Researcher: The target is a spore coat protein from Bacillaceae. The site combines strands, a helix and an acidic loop, and the binder is a 65-residue minibinder built mostly of strands.

Target sequence: MSCGSDKYSNDCVCSTLLAIADAQDKIEDDCHTGCRRSIEELKGRIKPKGFDTIPVLLTICGTPFSAVGAARHHSSHERQFNIFKSFLFRVHDVNENSCCATLELLDPIRNHFPCDESSSSNSRSSEFGPGEHESCSSSHFDFDEECCSEFNKFLTKLENSKKIVRTGIFVTVDLKDFTSVACLPAVITC

Starting binder: SRHYEVKVTVRQLATYELLLSFPLRDKKGEPMTIRVFRLPDGSLVIVMFRMENGRERVVKARQTN

Folding the sequences together gives this model.
Amino acid sequence: MSCGSDKYSNDCVCSTLLAIADAQDKIEDDCHTGCRRSIEELKGRIKPKGFDTIPVLLTICGTPFSAVGAARHHSSHERQFNIFKSFLFRVHDVNENSCCATLELLDPIRNHFPCDESSSSNSRSSEFGPGEHESCSSSHFDFDEECCSEFNKFLTKLENSKKIVRTGIFVTVDLKDFTSVACLPAVITC
Amino acid sequence: SRHYEVKVTVRQLATYELLLSFPLRDKKGEPMTIRVFRLPDGSLVIVMFRMENGRERVVKARQTN
Repeated sequence: MSCGSDKYSNDCVCSTLLAIADAQDKIEDDCHTGCRRSIEELKGRIKPKGFDTIPVLLTICGTPFSAVGAARHHSSHERQFNIFKSFLFRVHDVNENSCCATLELLDPIRNHFPCDESSSSNSRSSEFGPGEHESCSSSHFDFDEECCSEFNKFLTKLENSKKIVRTGIFVTVDLKDFTSVACLPAVITC
Repeated sequence: SRHYEVKVTVRQLATYELLLSFPLRDKKGEPMTIRVFRLPDGSLVIVMFRMENGRERVVKARQTN
């Protein structure tokens, strides 16, 4: 059997994601700001906002796992929905007994600025020009012949991102189906 | 896209900050691993490793700004 047996899949991925979920649950998940939160921070009742998410990648038998969802896109007059595919997840909930879990799709974003400039300090948004390549939306790995092209495109998106945000799109999975998990460094997704 | 054959060894990469290690299989079903490293100047190096005779070897590497 080229894919491992359920022996390690049950223990390794499930227990890892459970530990991640537990760690994330202990963090005050307060994405709001305002006077009330600032007062609580001053009183020492709430710590200043810190890392709240360990983003994860998953595989099934060496193949990167992705999920597709749709988000309503209110700023675009061209579509009702943005179809969104992600290989990156935030663990939301894990049932320890069944290893059934809810994962939230994460979206690496760069913000809506001109590709040739990460800030408006340049003000050359009209210079989309394919500059020197490495532009903000089109980096390719030389790995396409060796590896999954969709995952390579996602990795490029992640590489170019400035923030990883929660999408509010969830998928329910059986963690026993996964053969591996890889963690990114902890981030703020609020 | 500009792609660089980075002249790095496993030993050199061990001195950089490892951000991601993601084991995969290629199109032929052979094991490979993609790792992302951060260099001291903040740039990223993305490296593909293959298992050859029980050892990982750098196959390709790409640096980004």

Modeller: Every structure and outcome here reflects a computed view of the interface, with nothing measured in a lab. At the start, the binder's second strand lies against target L57, P64 and L184. Its later strands meet target F143 and E146 in the loop, and F151, L155 and E159 in the helix.

Researcher: The first round is S1T/M32R. Binder S1 has no steady contact, while M32 rests against target C147. What happens to predicted binding?

Modeller: It likely goes down, so the start remains the running best. The variant cannot be placed reliably on the target. A charged arginine may suit the cysteine contact less well than a nonpolar methionine does, though S1T could also contribute.

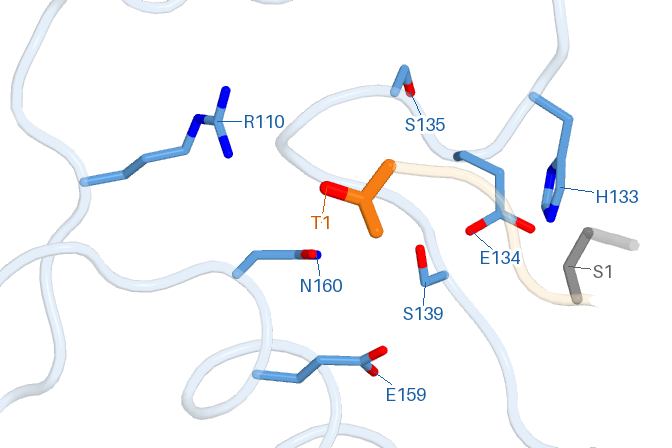
S1T overlaid on the earlier pose, with the old side chain gray, the new one orange and target residues, including R110 and N160, blue. These views use one predicted model apiece and draw its polar contacts as dashes; the text follows the consensus of the predictions, so the two can differ.

Researcher: In S1T/L20M, the same serine change accompanies replacement of a leucine that touches target L57 and L184. Is the prediction affinity-enhancing, affinity-reducing or neutral?

Modeller: Affinity-reducing, with no dependable pose predicted. Flexible methionine may fit that hydrophobic patch less snugly than leucine. Both variants so far share S1T, however, so the blame cannot be assigned.

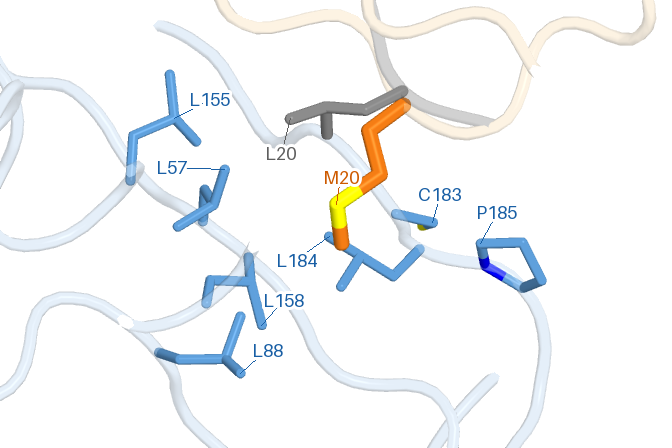
L20M overlaid on the earlier pose, near target L57, L155 and L184.

Researcher: Binder I34 sits against target F143, F151 and L155, and binder R50 forms a salt bridge with target E146. Does I34F/R50Q reduce predicted affinity?

Modeller: Yes, it reduces it, and the binder's placement becomes uncertain. Phenylalanine might crowd the target's aromatic rings, and neutral glutamine cannot keep a salt bridge. Either could matter.

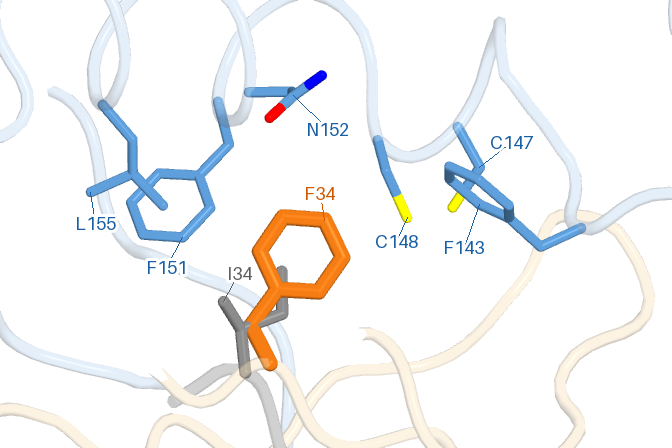
I34F beside target F143, F151 and L155.

Researcher: Binder F22, on the second strand, contacts target L57, L58, T59, P64, F151 and A182. Binder K60 touches target F143 and hydrogen-bonds to the D142 backbone. What happens to binding with F22L/K60F?

Modeller: It is predicted to fall, and no trustworthy arrangement emerges. A phenylalanine side chain cannot make lysine's hydrogen bond, which is one possible cost. The effect of leucine at binder position 22 is not separable from it.

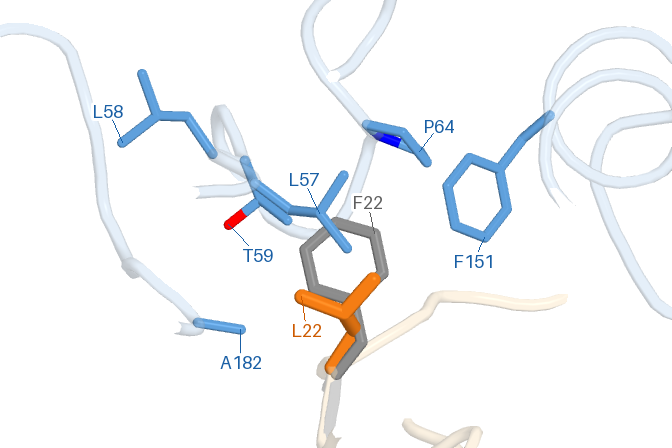
F22L overlaid on the earlier pose, among target L57, T59, P64 and F151.

Researcher: F22V/V47A replaces that same phenylalanine, along with a fourth-strand valine that only grazes target F143. How would you classify it?

Modeller: As strongly affinity-enhancing in the prediction, and it becomes the running best. Binder V22 contacts target F151, while A47 still only grazes target F143. Nearby, binder L20 gains target A182 and binder P23 gains target S180. A smaller side chain may let the second strand settle closer, although V47A could share the credit.

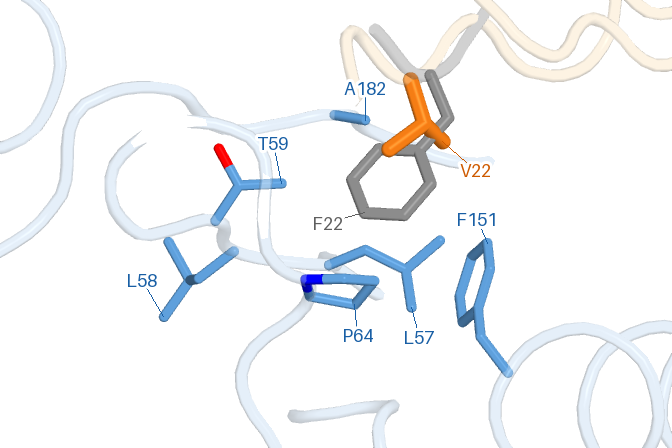
F22V with target L57, T59, F151 and A182.

Researcher: Binder V22 now touches target F151. Binder K27, in a loop, lies along target E145, E146 and C147 and hydrogen-bonds to the backbones of D144 and E146. Does V22I/K27R reduce affinity?

Modeller: Yes, the predicted drop is large. I22 reaches target L57, T59 and A182 as well as F151. R27 loses target D144 and C147, and binder K60 loses a contact with target F141. Extra bulk may unseat the strand, or arginine may fit the loop poorly despite its favorable charge.

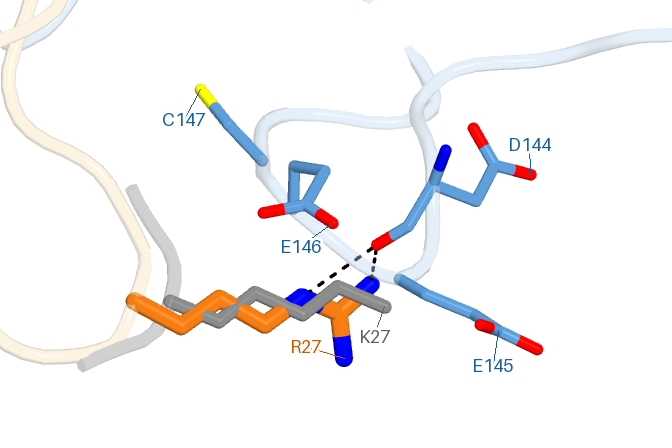
K27R alongside target D144, E145, E146 and C147.

Researcher: R11E/V36M changes a residue in the binder's helix and one on its third strand, neither in steady contact with the target. What happens to binding?

Modeller: It is expected to go up, and both changes join the running best. E11 still makes no steady contact, but M36 reaches target L158. The longer nonpolar side chain plausibly extends the packing along the target helix, though an indirect effect of E11 remains possible.

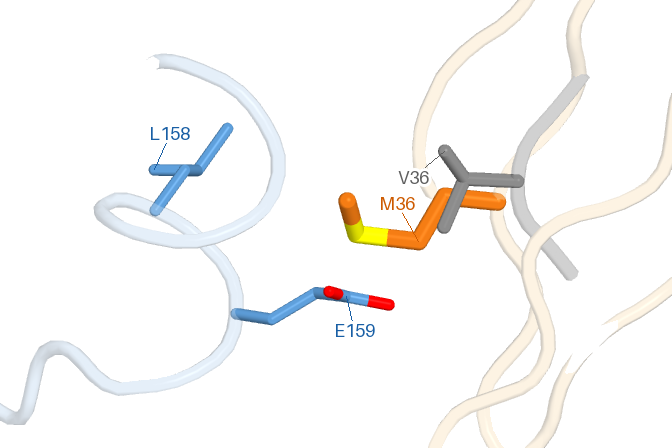
V36M near target L158 and E159.

Researcher: In this design, binder V22 lightly brushes target L57, T59, F151 and A182, and binder I34 contacts target F143 and L155. Is V22L/I34W enhancing, reducing or neutral?

Modeller: It is predicted to be affinity-reducing. L22 presses on the residues valine brushed, and W34 adds target C147, F151 and N152. Binder R62 gains target F143, but binder M36 loses target L158, and binder K60 loses its salt bridge to target E146. The larger side chains may gain local contacts at the expense of the surrounding fit.

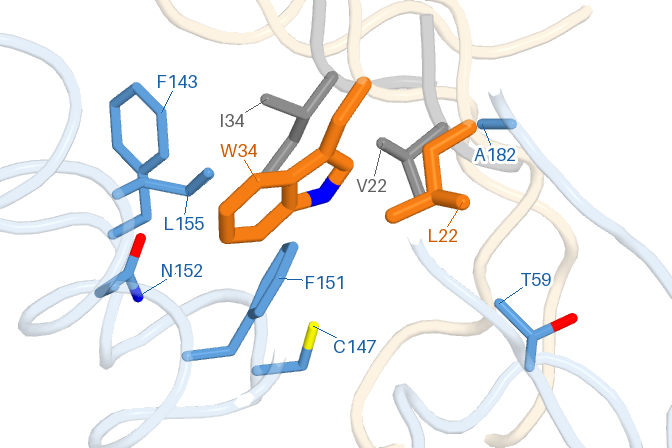
I34W and V22L among target T59, F143, F151, L155 and A182.

Researcher: K7N/F37Y alters a binder loop residue and a third-strand residue, both without a steady target partner. Does it reduce affinity?

Modeller: No, predicted affinity stays about as it is, and neither change is kept. The new residues also lack steady contacts, which probably explains the indifference. Binder K60 loses its packing against target E146 at no evident cost.

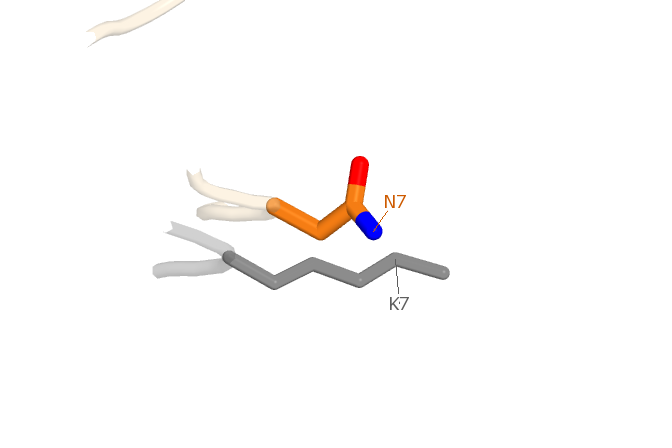
K7N, with no target residue close enough to be drawn.

Researcher: Binder R25 lies against target G62, with a hydrogen bond between their backbones. Binder I46, on the fourth strand, touches target F143, L155 and E159. What happens to binding with R25K/I46T?

Modeller: Predicted binding rises, making this the running best. K25 keeps the same contacts, as a backbone bond needs no particular side chain. T46 retains target F143 and hydrogen-bonds to E159. Binder T64 also gains packing against target E159, while binder M36 loses target L158. Threonine may suit this border between aromatic and acidic residues because it offers both a methyl and a hydroxyl, though its effect is not isolated.

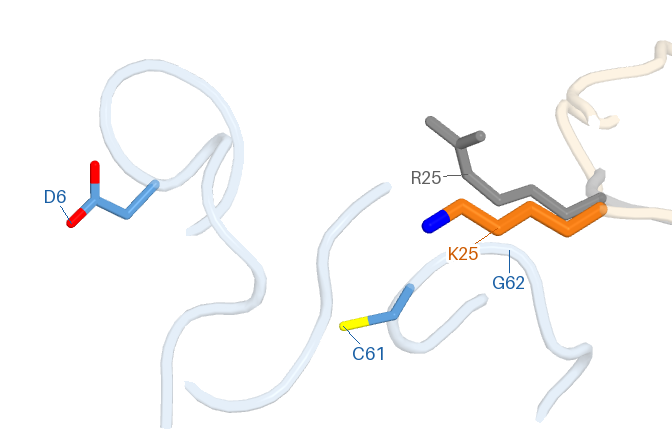
R25K beside target C61 and G62.

Researcher: Binder L19 rests on target P185, and binder L44 on target E159. How does L19T/L44N classify?

Modeller: As affinity-reducing, by prediction. T19 still meets target P185, but N44 hardly reaches target E159, and a new hydrogen bond from binder S1 to target N160 does not make up the difference. The smaller polar residues probably cover these surfaces less well than leucines.

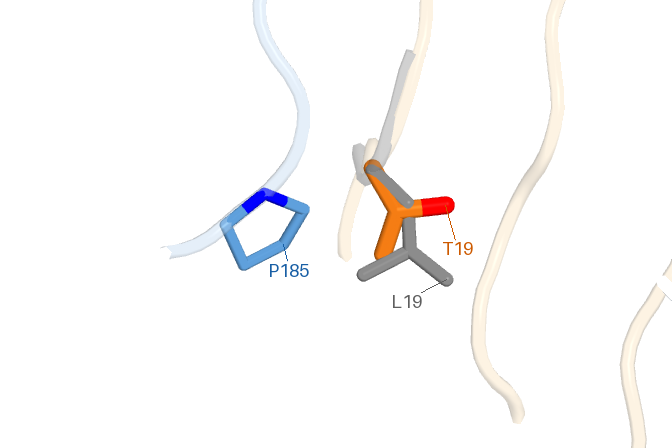
L19T next to target P185.

Researcher: T46I/K60R restores isoleucine where binder T46 meets target F143 and E159. It also replaces the lysine that touches target F143 and pairs with E146. Does it reduce affinity?

Modeller: Yes, computed affinity falls. I46 touches both partners without the hydrogen bond, and R60 lies against target F141 and F143 without the salt bridge. Losing those polar links is a plausible cause, even though binder S1 gains a bond to target N160.

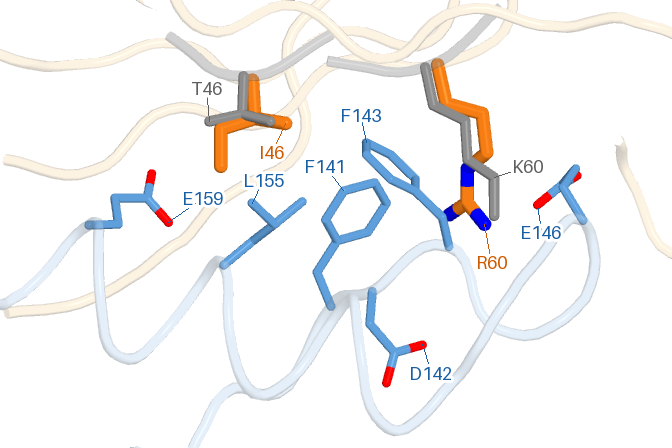
K60R and T46I with target F141, F143, E146 and E159.

Researcher: Binder R2 has no steady partner, and binder L20 contacts target A182 and L184. What happens to binding in R2K/L20F?

Modeller: It is predicted to stay put, so the running best stands. K2 just brushes target E117. F20 keeps target L184 and trades A182 for L57 and L155, while binder S1 gains target N160 and binder V22 gains target F151. This patch seems to have room for a ring without clearly rewarding it.

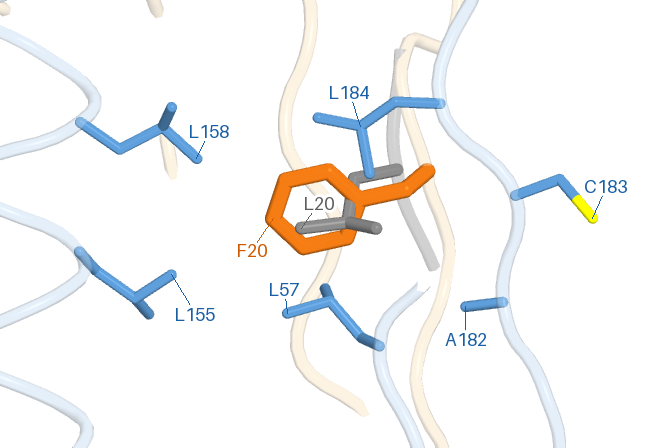
L20F among target L57, L155, A182 and L184.

Researcher: Binder I34 contacts target F143 and L155. On the fifth strand, binder R62 lies against target F141, hydrogen-bonds to T156 and forms a salt bridge with E159. Which class does I34W/R62F fall into?

Modeller: Strongly affinity-reducing in the prediction, with no reliable pose. Phenylalanine can replace neither of arginine's polar interactions, and tryptophan may add crowding. Tryptophan still allowed a pose in its earlier pairing, which casts suspicion on R62F, although the backgrounds differ.

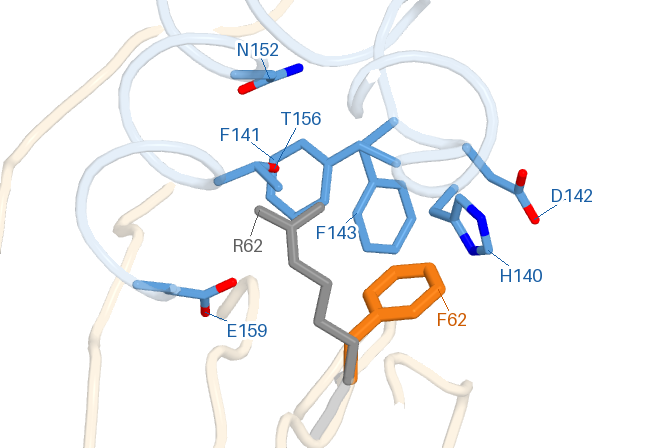
R62F near target F141, T156 and E159.

Researcher: I34T/R50Y changes that same isoleucine and binder R50, which by now only skims target E146. Does it reduce affinity?

Modeller: No, modelled affinity is about the same, and the changes are not carried forward. T34 makes slight contact with target L155, as Y50 does with target E146. Binder S1, V22 and R62 gain target N160, F151 and F143 respectively, perhaps offsetting the lost packing. Binder position 34 appears to tolerate shrinking better than enlargement.

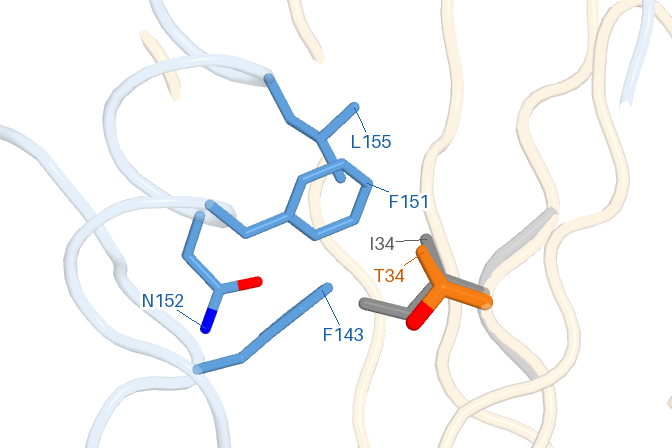
I34T with target F143, F151 and L155.

Researcher: Binder L39, on the third strand, has no lasting contact with the target, while binder M48, on the fourth, rests against target F143 and E146. What happens to binding with L39A/M48E?

Modeller: It is predicted to drop steeply, and the variant has no convincing position on the target. Glutamate would put a negative charge beside target E146 and take nonpolar cover from F143, a likely mismatch. L39A might also loosen the binder's own fold.

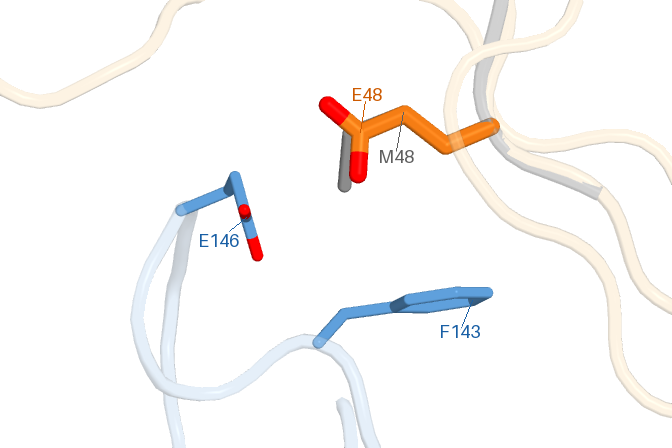
M48E overlaid on the earlier pose, next to target F143 and E146.

Researcher: Binder M32 touches target C147, and binder T46 touches target F143 while bonding to E159. How would you classify M32V/T46H?

Modeller: It is expected to be sharply affinity-reducing. V32 scarcely reaches target C147. H46 keeps threonine's contacts, including the hydrogen bond, and adds target L155. Despite some gains elsewhere, binder I34 loses target F143 and L155, and binder T64 loses its packing on target E159. Histidine may displace its neighbors, and valine may be too short, so the hydrogen bond alone seems insufficient.

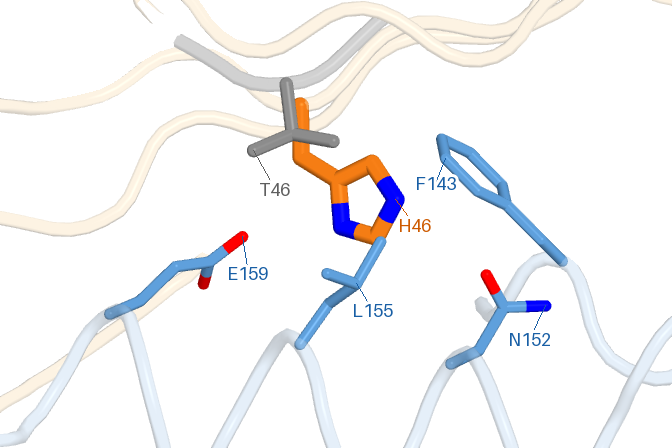
T46H among target F143, N152, L155 and E159.

Researcher: Binder S1 lightly touches target R110 and N160, while binder K27 runs along the target loop from D144 to C147. Does S1D/K27N reduce affinity?

Modeller: No, predicted affinity is about unchanged, leaving the running best in place. D1 forms a salt bridge with target R110. N27 hydrogen-bonds to the backbones of target D144, E145 and E146, but gives up packing on E145 and C147. The gains and losses may cancel, or a salt bridge at the chain's end may be worth little.

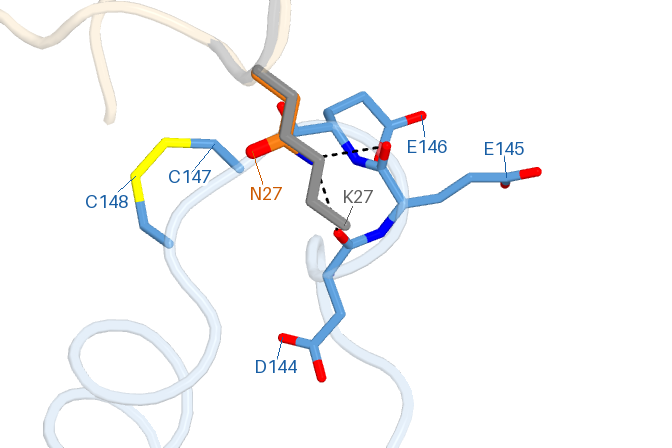
K27N alongside target D144, E145, E146 and C147.

Researcher: Which design comes out best overall?

Modeller: The one carrying R11E/F22V/R25K/V36M/I46T/V47A. It is predicted to bind far better than the start, and its interface is modelled with confidence.

Final binder: SRHYEVKVTVEQLATYELLLSVPLKDKKGEPMTIRMFRLPDGSLVTAMFRMENGRERVVKARQTN

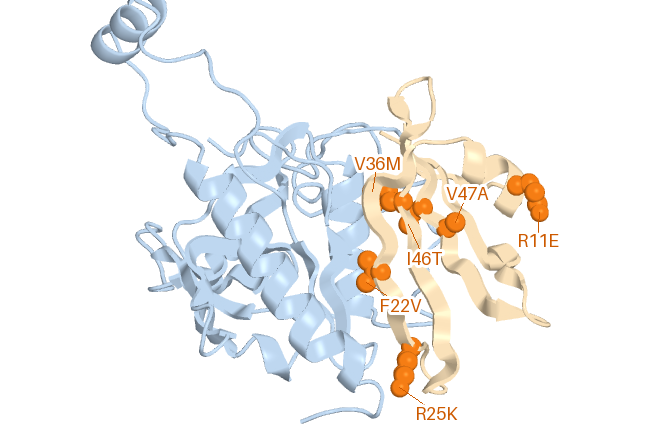
The whole final complex, with the target pale blue, the binder pale orange and side chains that differ from the start as orange spheres.

Researcher: What does this target want from a binder?

Modeller: The predictions favor a hydrophobic center bordered by polar links, though the changes come in pairs, so each preference is an inference. On the binder's second strand, that means leucine or phenylalanine at 20 against target L184, a small valine at 22, and L24 against target P64 and F151. Binder positions 25 and 27 supply backbone bonds to target G62 and E146. Nonpolar binder M32, I34 and M48 cover target C147, L155 and F143.

Around target E159, the predictions favor binder M36 and L44 for packing, threonines at 46 and 64 for hydrogen bonds, and R62 for a salt bridge. Binder K60 pairs similarly with target E146. The predictions disfavor variants with more bulk than valine at binder position 22, aromatic rings at 34, 46, 60 or 62, a short or charged residue at 32, or a negative charge at 48 beside the target's acidic loop. Added contacts are a poor guide when they cost the neighboring residues theirs.